Client: One lysine on a strand of my target, the bacterial UPF0235 protein DCZ38_02075, is surrounded by side chains from my starting nanobody.

Target: MNKKITGAKFYTWNSNNLLLEAQIQTKANKNAFIGEHNNRLKIAITAAPTDGKANEHLIKFLAKYFGVSQNQVKIIKGLRSKLKSIMISSPKKNIDKFRSKLNGR

Nanobody: QVQLVESGGGLVQAGGSLRLSCAASGRTSNIYSMGWFRQAPGKERDIVAAITWEEGITYYADSVKGRFTISRDNAKNTVYLQMNSLKPEDTAVYYCNAETEDRRTGEYSESWGQGTQVTVSS

Predicted complex (target, then binder):
């Protein structure tokens, strides 16, 4: 049971860059943000778990959601891992509102 | 295929500093990113810091922000971790990690160093 949702965040800011810690689920029924788990944002994507294809799909999903071009989304670490550190430059969505909606009420 | 050799670990008093080095050899032209992870006894191995090789984009775990600095020297294929204001909870084996992308095939790979012990006494 995760009891630290309000204290630990899956994201931080560096200037205009949003830095995310994510856990990726491949071969899902749909692309979706699932929730917070172990201080990470769990993200489901429909792509198969091939290294390059899954990463390309994830980048497209995040770019579309945060209202940026694909070159504004960069995987910093975790190319072959379900656990990824990701940068999004100048996202167009308010991350604090996103987190509140993700956690419900 | 990349081989990693860490150095710079040791024993230091709380409040002190250490600088870790990790030299990469082998097929280093494909390096995409390098970073540091750490594992304390009874804990999982966790990311500490990372840097993308070409762009120099850095990431830090919240627990080390403002105290640790990752940097790279592309000419020497070496990544560094400057650790300042060390605390007993920073005690761990620190592992260097490299991720590579073969631009000809699109294949990714990952390499780890053998680890270097950092011990911070109170």
């Amino acid at each position: 049971m995760n009891k630290k949702i309000t204290g630990a965040k899956f994201y931080t800011w560096n200037s205009n860059n949003l830095l995310l810690e994510a856990q990726i689920q491949t071969k899902a029924n749909k692309n979706a943000f699932i929730g917070e788990h172990n201080n990470r944002l769990k993200i489901a994507i429909t792509a198969a778990p091939t290294d390059g294809k899954a990463n390309e799909h994830l980048i497209k999903f995040l770019a579309k959601y945060f209202g940026v071009s694909q070159n504004q989304v960069k995987i910093i670490k975790g190319l072959r891992s379900k656990l990824k550190s990701i940068m999004i430059s100048s996202p167009k969505k308010n991350i604090d509102k996103f987190r509140s909606k993700l956690n419900g009420r | 295929q990349v081989q990693l050799v860490e150095s710079g670990g040791g024993l230091v008093q709380a409040g002190g500093s250490l600088r870790l080095s990790c030299a990469a050899s082998g097929r280093t032209s494909n390096i995409y990113s390098m970073g540091w992870f750490r594992q304390a006894p009874g804990k999982e191995r966790d990311i500490v810091a990372a840097i993308t090789w070409e762009e120099g984009i850095t990431y830090y775990a919240d627990s080390v922000k403002g105290r640790f600095t990752i940097s790279r020297d592309n000419a020497k294929n070496t990544v560094y971790l400057q650790m300042n204001s060390l605390k007993p909870e920073d005690t761990a084996v620190y592992y260097c990690n490299a991720e590579t992308e073969d631009r000809r095939t699109g294949e990714y790979s990952e390499s780890w160093g053998q680890g270097t012990q950092v011990t911070v006494s109170s």

Consultant: That is target K77, numbering each chain sequentially rather than by an antibody scheme. All structures and binding effects here are computed, and none has been tested experimentally.

Client: What does the binder mutation S33Q do in CDR1?

Consultant: S33 hydrogen-bonds to target K77 and the I76 backbone. Predicted binding is greatly reduced with glutamine. No reliable pose emerges, probably because the longer side chain lacks room.

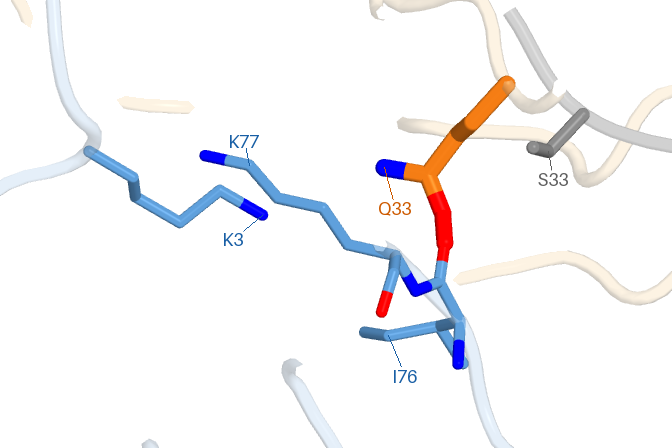
S33Q beside target I76 and K77, with the old side chain gray, the new one orange and target residues blue. Only one of the repeated predictions is pictured each time, with dashes for its possible hydrogen bonds; a bond that most other predictions lack is treated as absent in the text.

Client: What about S29F, N30S and S109G together?

Consultant: The CDR1 pair has no steady target contact, and S109 in CDR3 grazes target R80. Predicted affinity is lower. The replacements add no contacts themselves. Elsewhere, backbone hydrogen bonds appear, but packing against target K74 and K77 diminishes, which may explain the decline. No single mutation can be blamed.

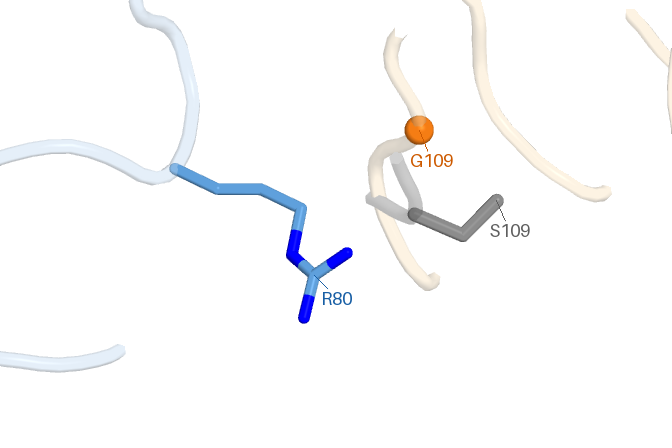
S109G beside target R80.

Client: And Y59D, in CDR2?

Consultant: Y59 rests against target L19, E21, I76 and S85, hydrogen-bonding to E21. The variant is expected to be a much weaker binder. It has no dependable pose; a negative charge probably sits poorly beside that glutamate and hydrophobic patch.

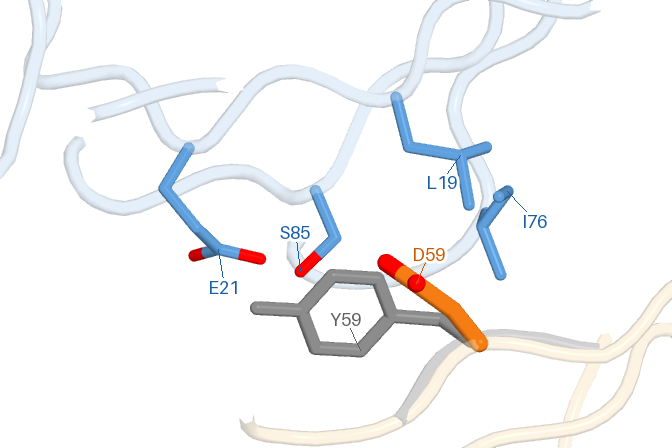
Y59D overlaid on the earlier pose, with target L19, E21, I76 and S85.

Client: How do Y59T, E99D and S109Y fare?

Consultant: Y59 and S109 sit as described, while E99 in CDR3 forms a salt bridge with target K77 and hydrogen bonds with the G78 and L79 backbone. Predicted binding is improved, making this the running best. D99 keeps those bonds, T59 touches only target L19 and I76, and binder D46 gains a salt bridge to target R40. The shorter acid may fit better, but this round doesn't isolate it.

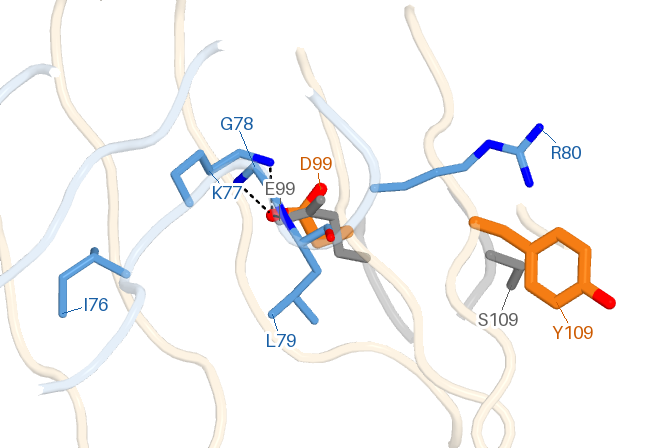
E99D and S109Y with target K77, G78, L79 and R80.

Client: What if T59Y restores the tyrosine?

Consultant: T59 contacts target L19 and I76. Predicted binding is essentially unchanged, so threonine stays. Tyrosine regains target E21 and S85, suggesting those extra contacts add little here.

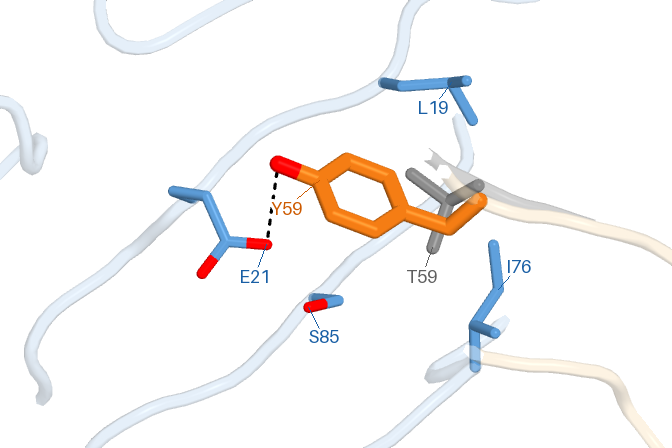
T59Y with target L19, E21, I76 and S85.

Client: And S33Q on this running best?

Consultant: S33 now bonds only to the target's I76 backbone. Predicted affinity is again far lower. The pose is uncertain, consistent with the same crowding.

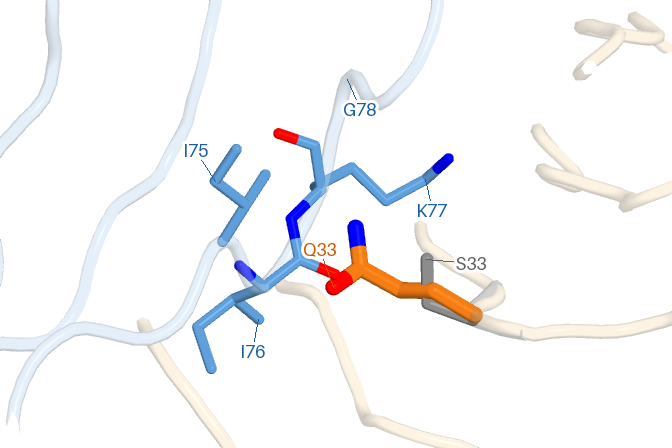
S33Q overlaid on the earlier pose, with target I75 through G78.

Client: What about S33T?

Consultant: It replaces the same backbone-bonding serine, and predicted binding is sharply reduced. Threonine keeps the bond and presses against target I76 and K77, while binder D99 loses its packing against target G78. Even one extra methyl group seems too much.

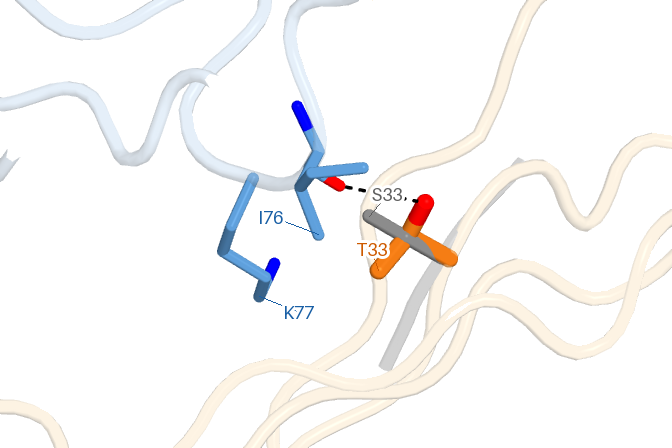
S33T beside target I76 and K77.

Client: What does Y109G do?

Consultant: Y109 only brushes target R80. Predicted affinity is higher, and G109 is carried forward. Glycine also brushes that arginine, while binder D62 loses contact with target T12 and binder Y108 loses a backbone hydrogen bond with target R80. These contacts don't explain the gain.

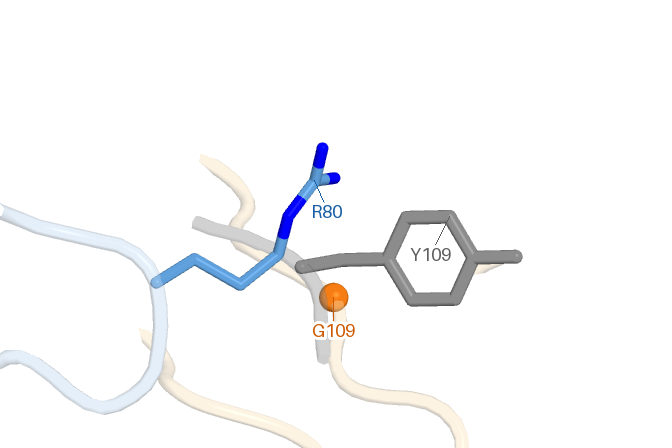
Y109G beside target R80.

Client: And D99G?

Consultant: D99 holds target K77 and the G78 and L79 backbone. This is expected to be a far weaker binder. No convincing pose remains, presumably because glycine has no carboxylate to make those bonds.

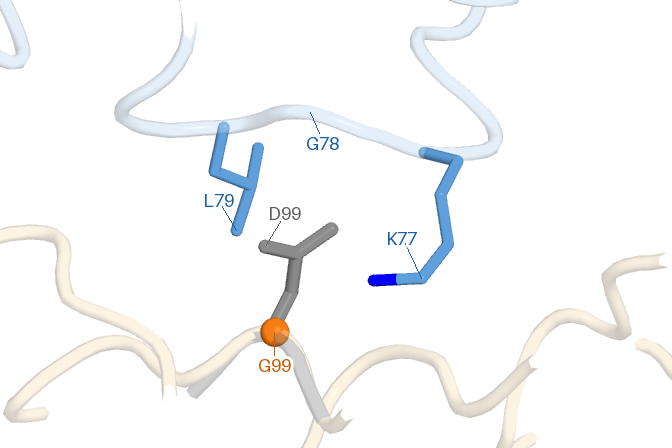
D99G overlaid on the earlier pose, with target K77, G78 and L79.

Client: How about Y108H, in CDR3?

Consultant: Y108 lies against target G52, N55, L79 and R80. Predicted binding is greatly reduced. Of those, histidine retains only R80, and binder I47 loses target K77. The larger tyrosine ring probably spans this patch better.

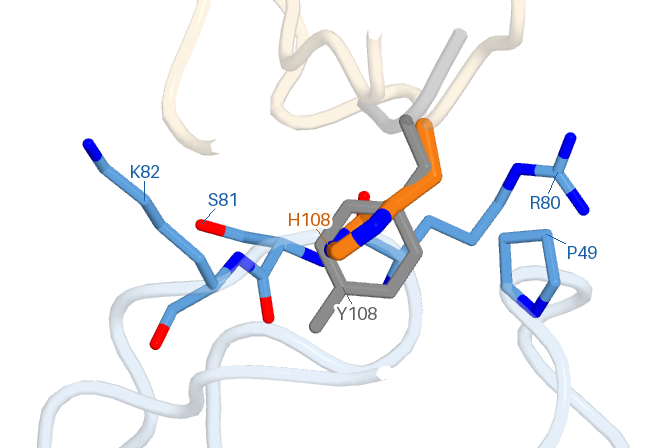
Y108H with the old binder overlaid on the new pose, near target P49, R80, S81 and K82.

Client: What happens with Y32S, I57G and G109K?

Consultant: Y32 in CDR1 hydrogen-bonds to target K74 and the I75 backbone, and touches I75 and L79. I57 in CDR2 covers target K74, I76 and M87; G109 skims target R80. Predicted affinity is much lower. There is no trustworthy pose, plausibly because two packing side chains are gone, though the added lysine could contribute.

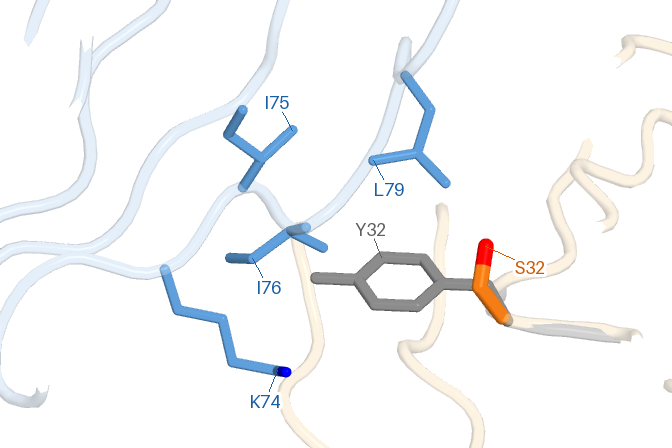
Y32S overlaid on the earlier pose, with target K74, I75, I76 and L79.

Client: And G35Q, in CDR1?

Consultant: G35 scarcely contacts target K77. With glutamine, predicted binding is severely reduced. The binder can't be placed reliably, which suggests glycine leaves space that the lysine needs.

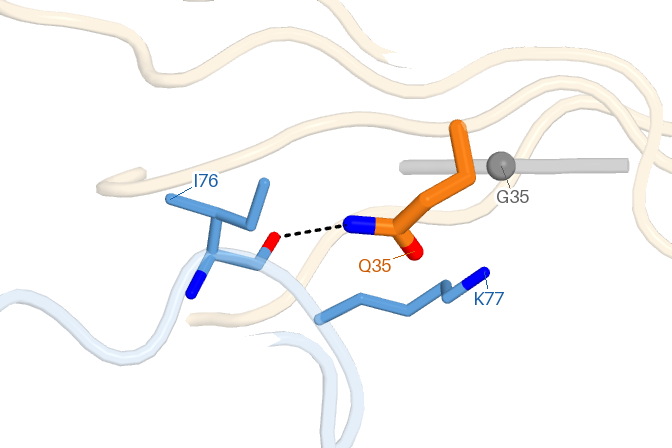
G35Q beside target I76 and K77.

Client: What about A98K, in CDR3?

Consultant: A98 also scarcely contacts target K77. The variant is expected to be a stronger binder and becomes the running best. K98 remains marginal to the interface, but binder I47 and D62 gain packing against target E21 and T12, respectively. The benefit may be indirect.

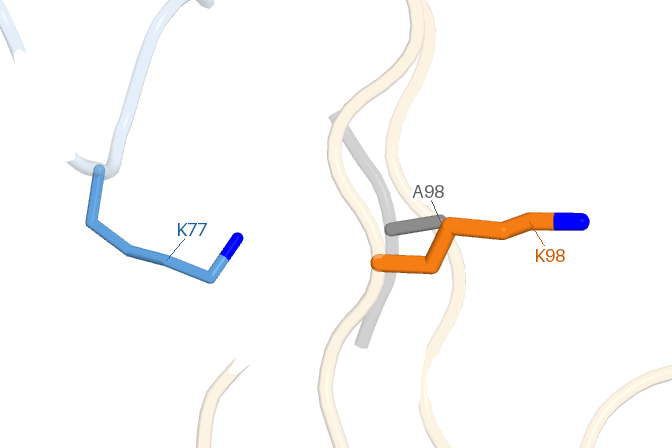
A98K near target K77.

Client: How does D99S fare?

Consultant: D99 still pairs with target K77 and bonds to the adjoining backbone. Predicted affinity is far lower. No credible pose forms, so a hydroxyl apparently cannot replace the charged group.

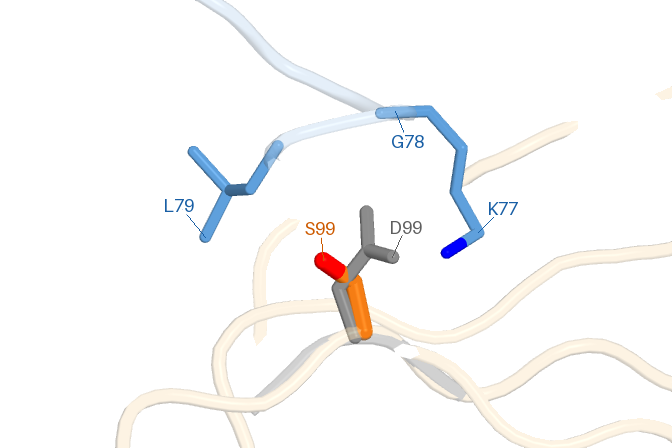
D99S overlaid on the earlier pose, with target K77, G78 and L79.

Client: And a round combining S33T, T100V and Y108L?

Consultant: S33 bonds to the target's I76 backbone, T100 grazes target L79, and Y108 now covers target D51, G52, L79 and R80. Predicted binding is greatly reduced. T33 again presses on target I76 and K77, V100 stays peripheral, and L108 misses target G52. S33T was damaging alone and may suffice to explain this.

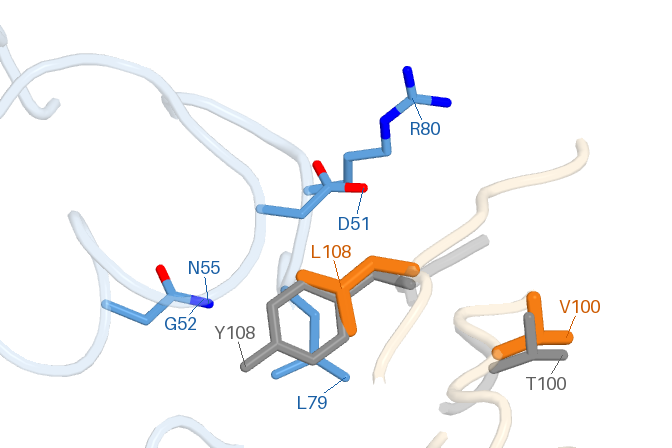
Y108L and T100V with target D51, G52, N55, L79 and R80.

Client: What if K98A, D99E and G109S restore those starting residues?

Consultant: K98 and G109 lightly touch target K77 and R80, respectively, while D99 makes its salt bridge and backbone bonds. The result is expected to be a much weaker binder. Its pose is unresolved. That fits a preference for the shorter acid, but the helpful K98 is also lost, so the cause isn't isolated.

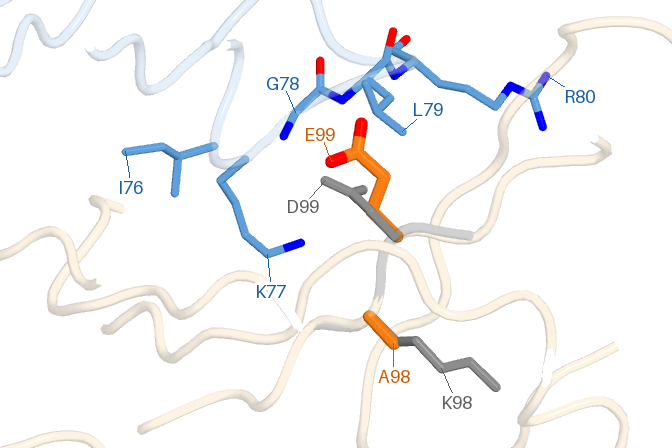
D99E and K98A overlaid on the earlier pose, with target I76 through R80.

Client: What does S33R do?

Consultant: It removes the serine bonded to the target's I76 backbone, and predicted affinity is much lower. No clear pose emerges. Arginine probably crowds the site, besides bringing positive charge near target K77.

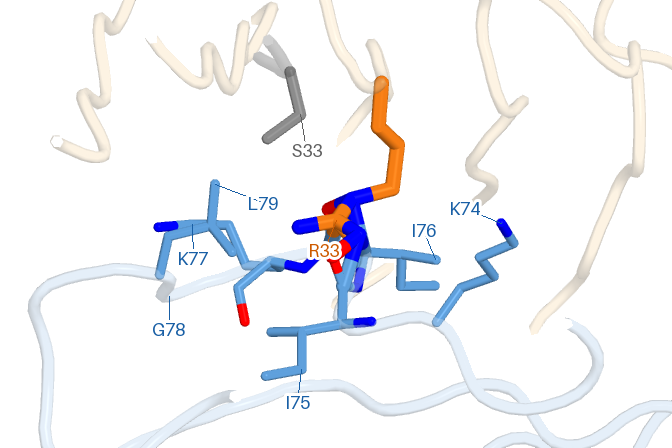
S33R with target K74 through L79.

Client: And T52L, in CDR2?

Consultant: T52 sits against target K74 and I76. Predicted binding is reduced. Leucine keeps both contacts, and binder S33 gains a backbone hydrogen bond with target K77. However, binder Y32, D46 and I47 lose their respective links to target K74, R40 and E21, so the added bulk may shift the fit.

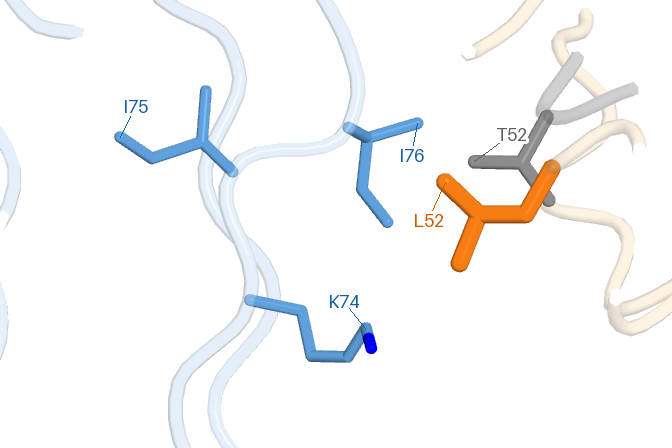
T52L beside target K74, I75 and I76.

Client: How about E55Q, N97E and E101W?

Consultant: E55 in CDR2 forms a salt bridge with target K74. In CDR3, N97 hydrogen-bonds to target K77, and E101 skims target L79. Predicted affinity is far lower. With no reliable pose, a lost charge pair, crowding around target K77 and tryptophan's bulk all remain possible causes.

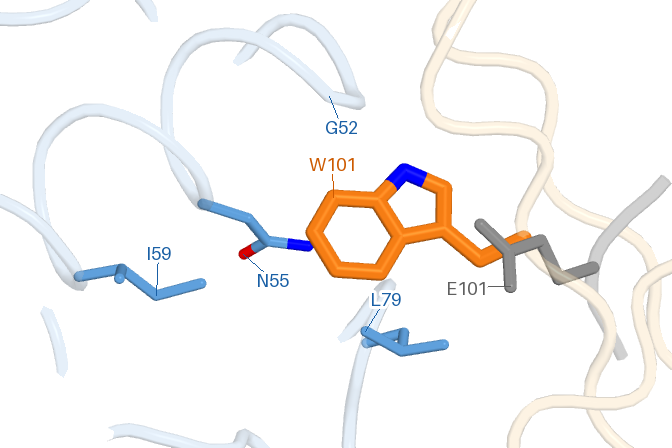
E101W with target G52, N55, I59 and L79.

Client: Which design comes out best overall?

Consultant: The one carrying Y59T, A98K, E99D and S109G. Its predicted binding is greatly improved over the start, and its interface is modelled with confidence.

Final sequence: QVQLVESGGGLVQAGGSLRLSCAASGRTSNIYSMGWFRQAPGKERDIVAAITWEEGITTYADSVKGRFTISRDNAKNTVYLQMNSLKPEDTAVYYCNKDTEDRRTGEYGESWGQGTQVTVSS

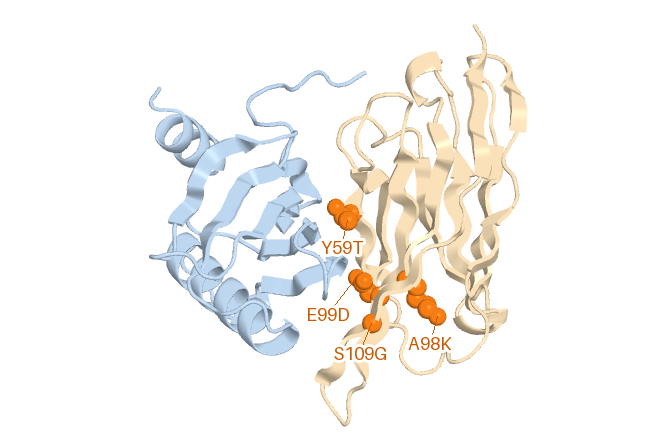
The final complex, with the target pale blue, the binder pale orange and side chains that differ from the start as orange spheres.

Client: So what does this target want from a binder?

Consultant: The predictions favor a snug enclosure for target K77, made by binder F37, I47, A50 and N97, with an acid at binder position 99 that also bonds to the neighboring target backbone. Aspartate appears to suit that role. Nearby, they favor keeping binder S33 and G35 small.

Around that core, binder Y32, T52 and I57 cover the target strand from K74 to I76, binder E55 and D46 pair with target K74 and R40, and a tyrosine at binder position 108 reaches from target G52 to R80. Binder position 59 accepts threonine or tyrosine, while K98 and G109 are favored despite little direct contact.

In the binder, the predictions argue against enlarging positions 33, 35 or 52, placing aspartate at 59 or histidine at 108, and removing the acid at 99.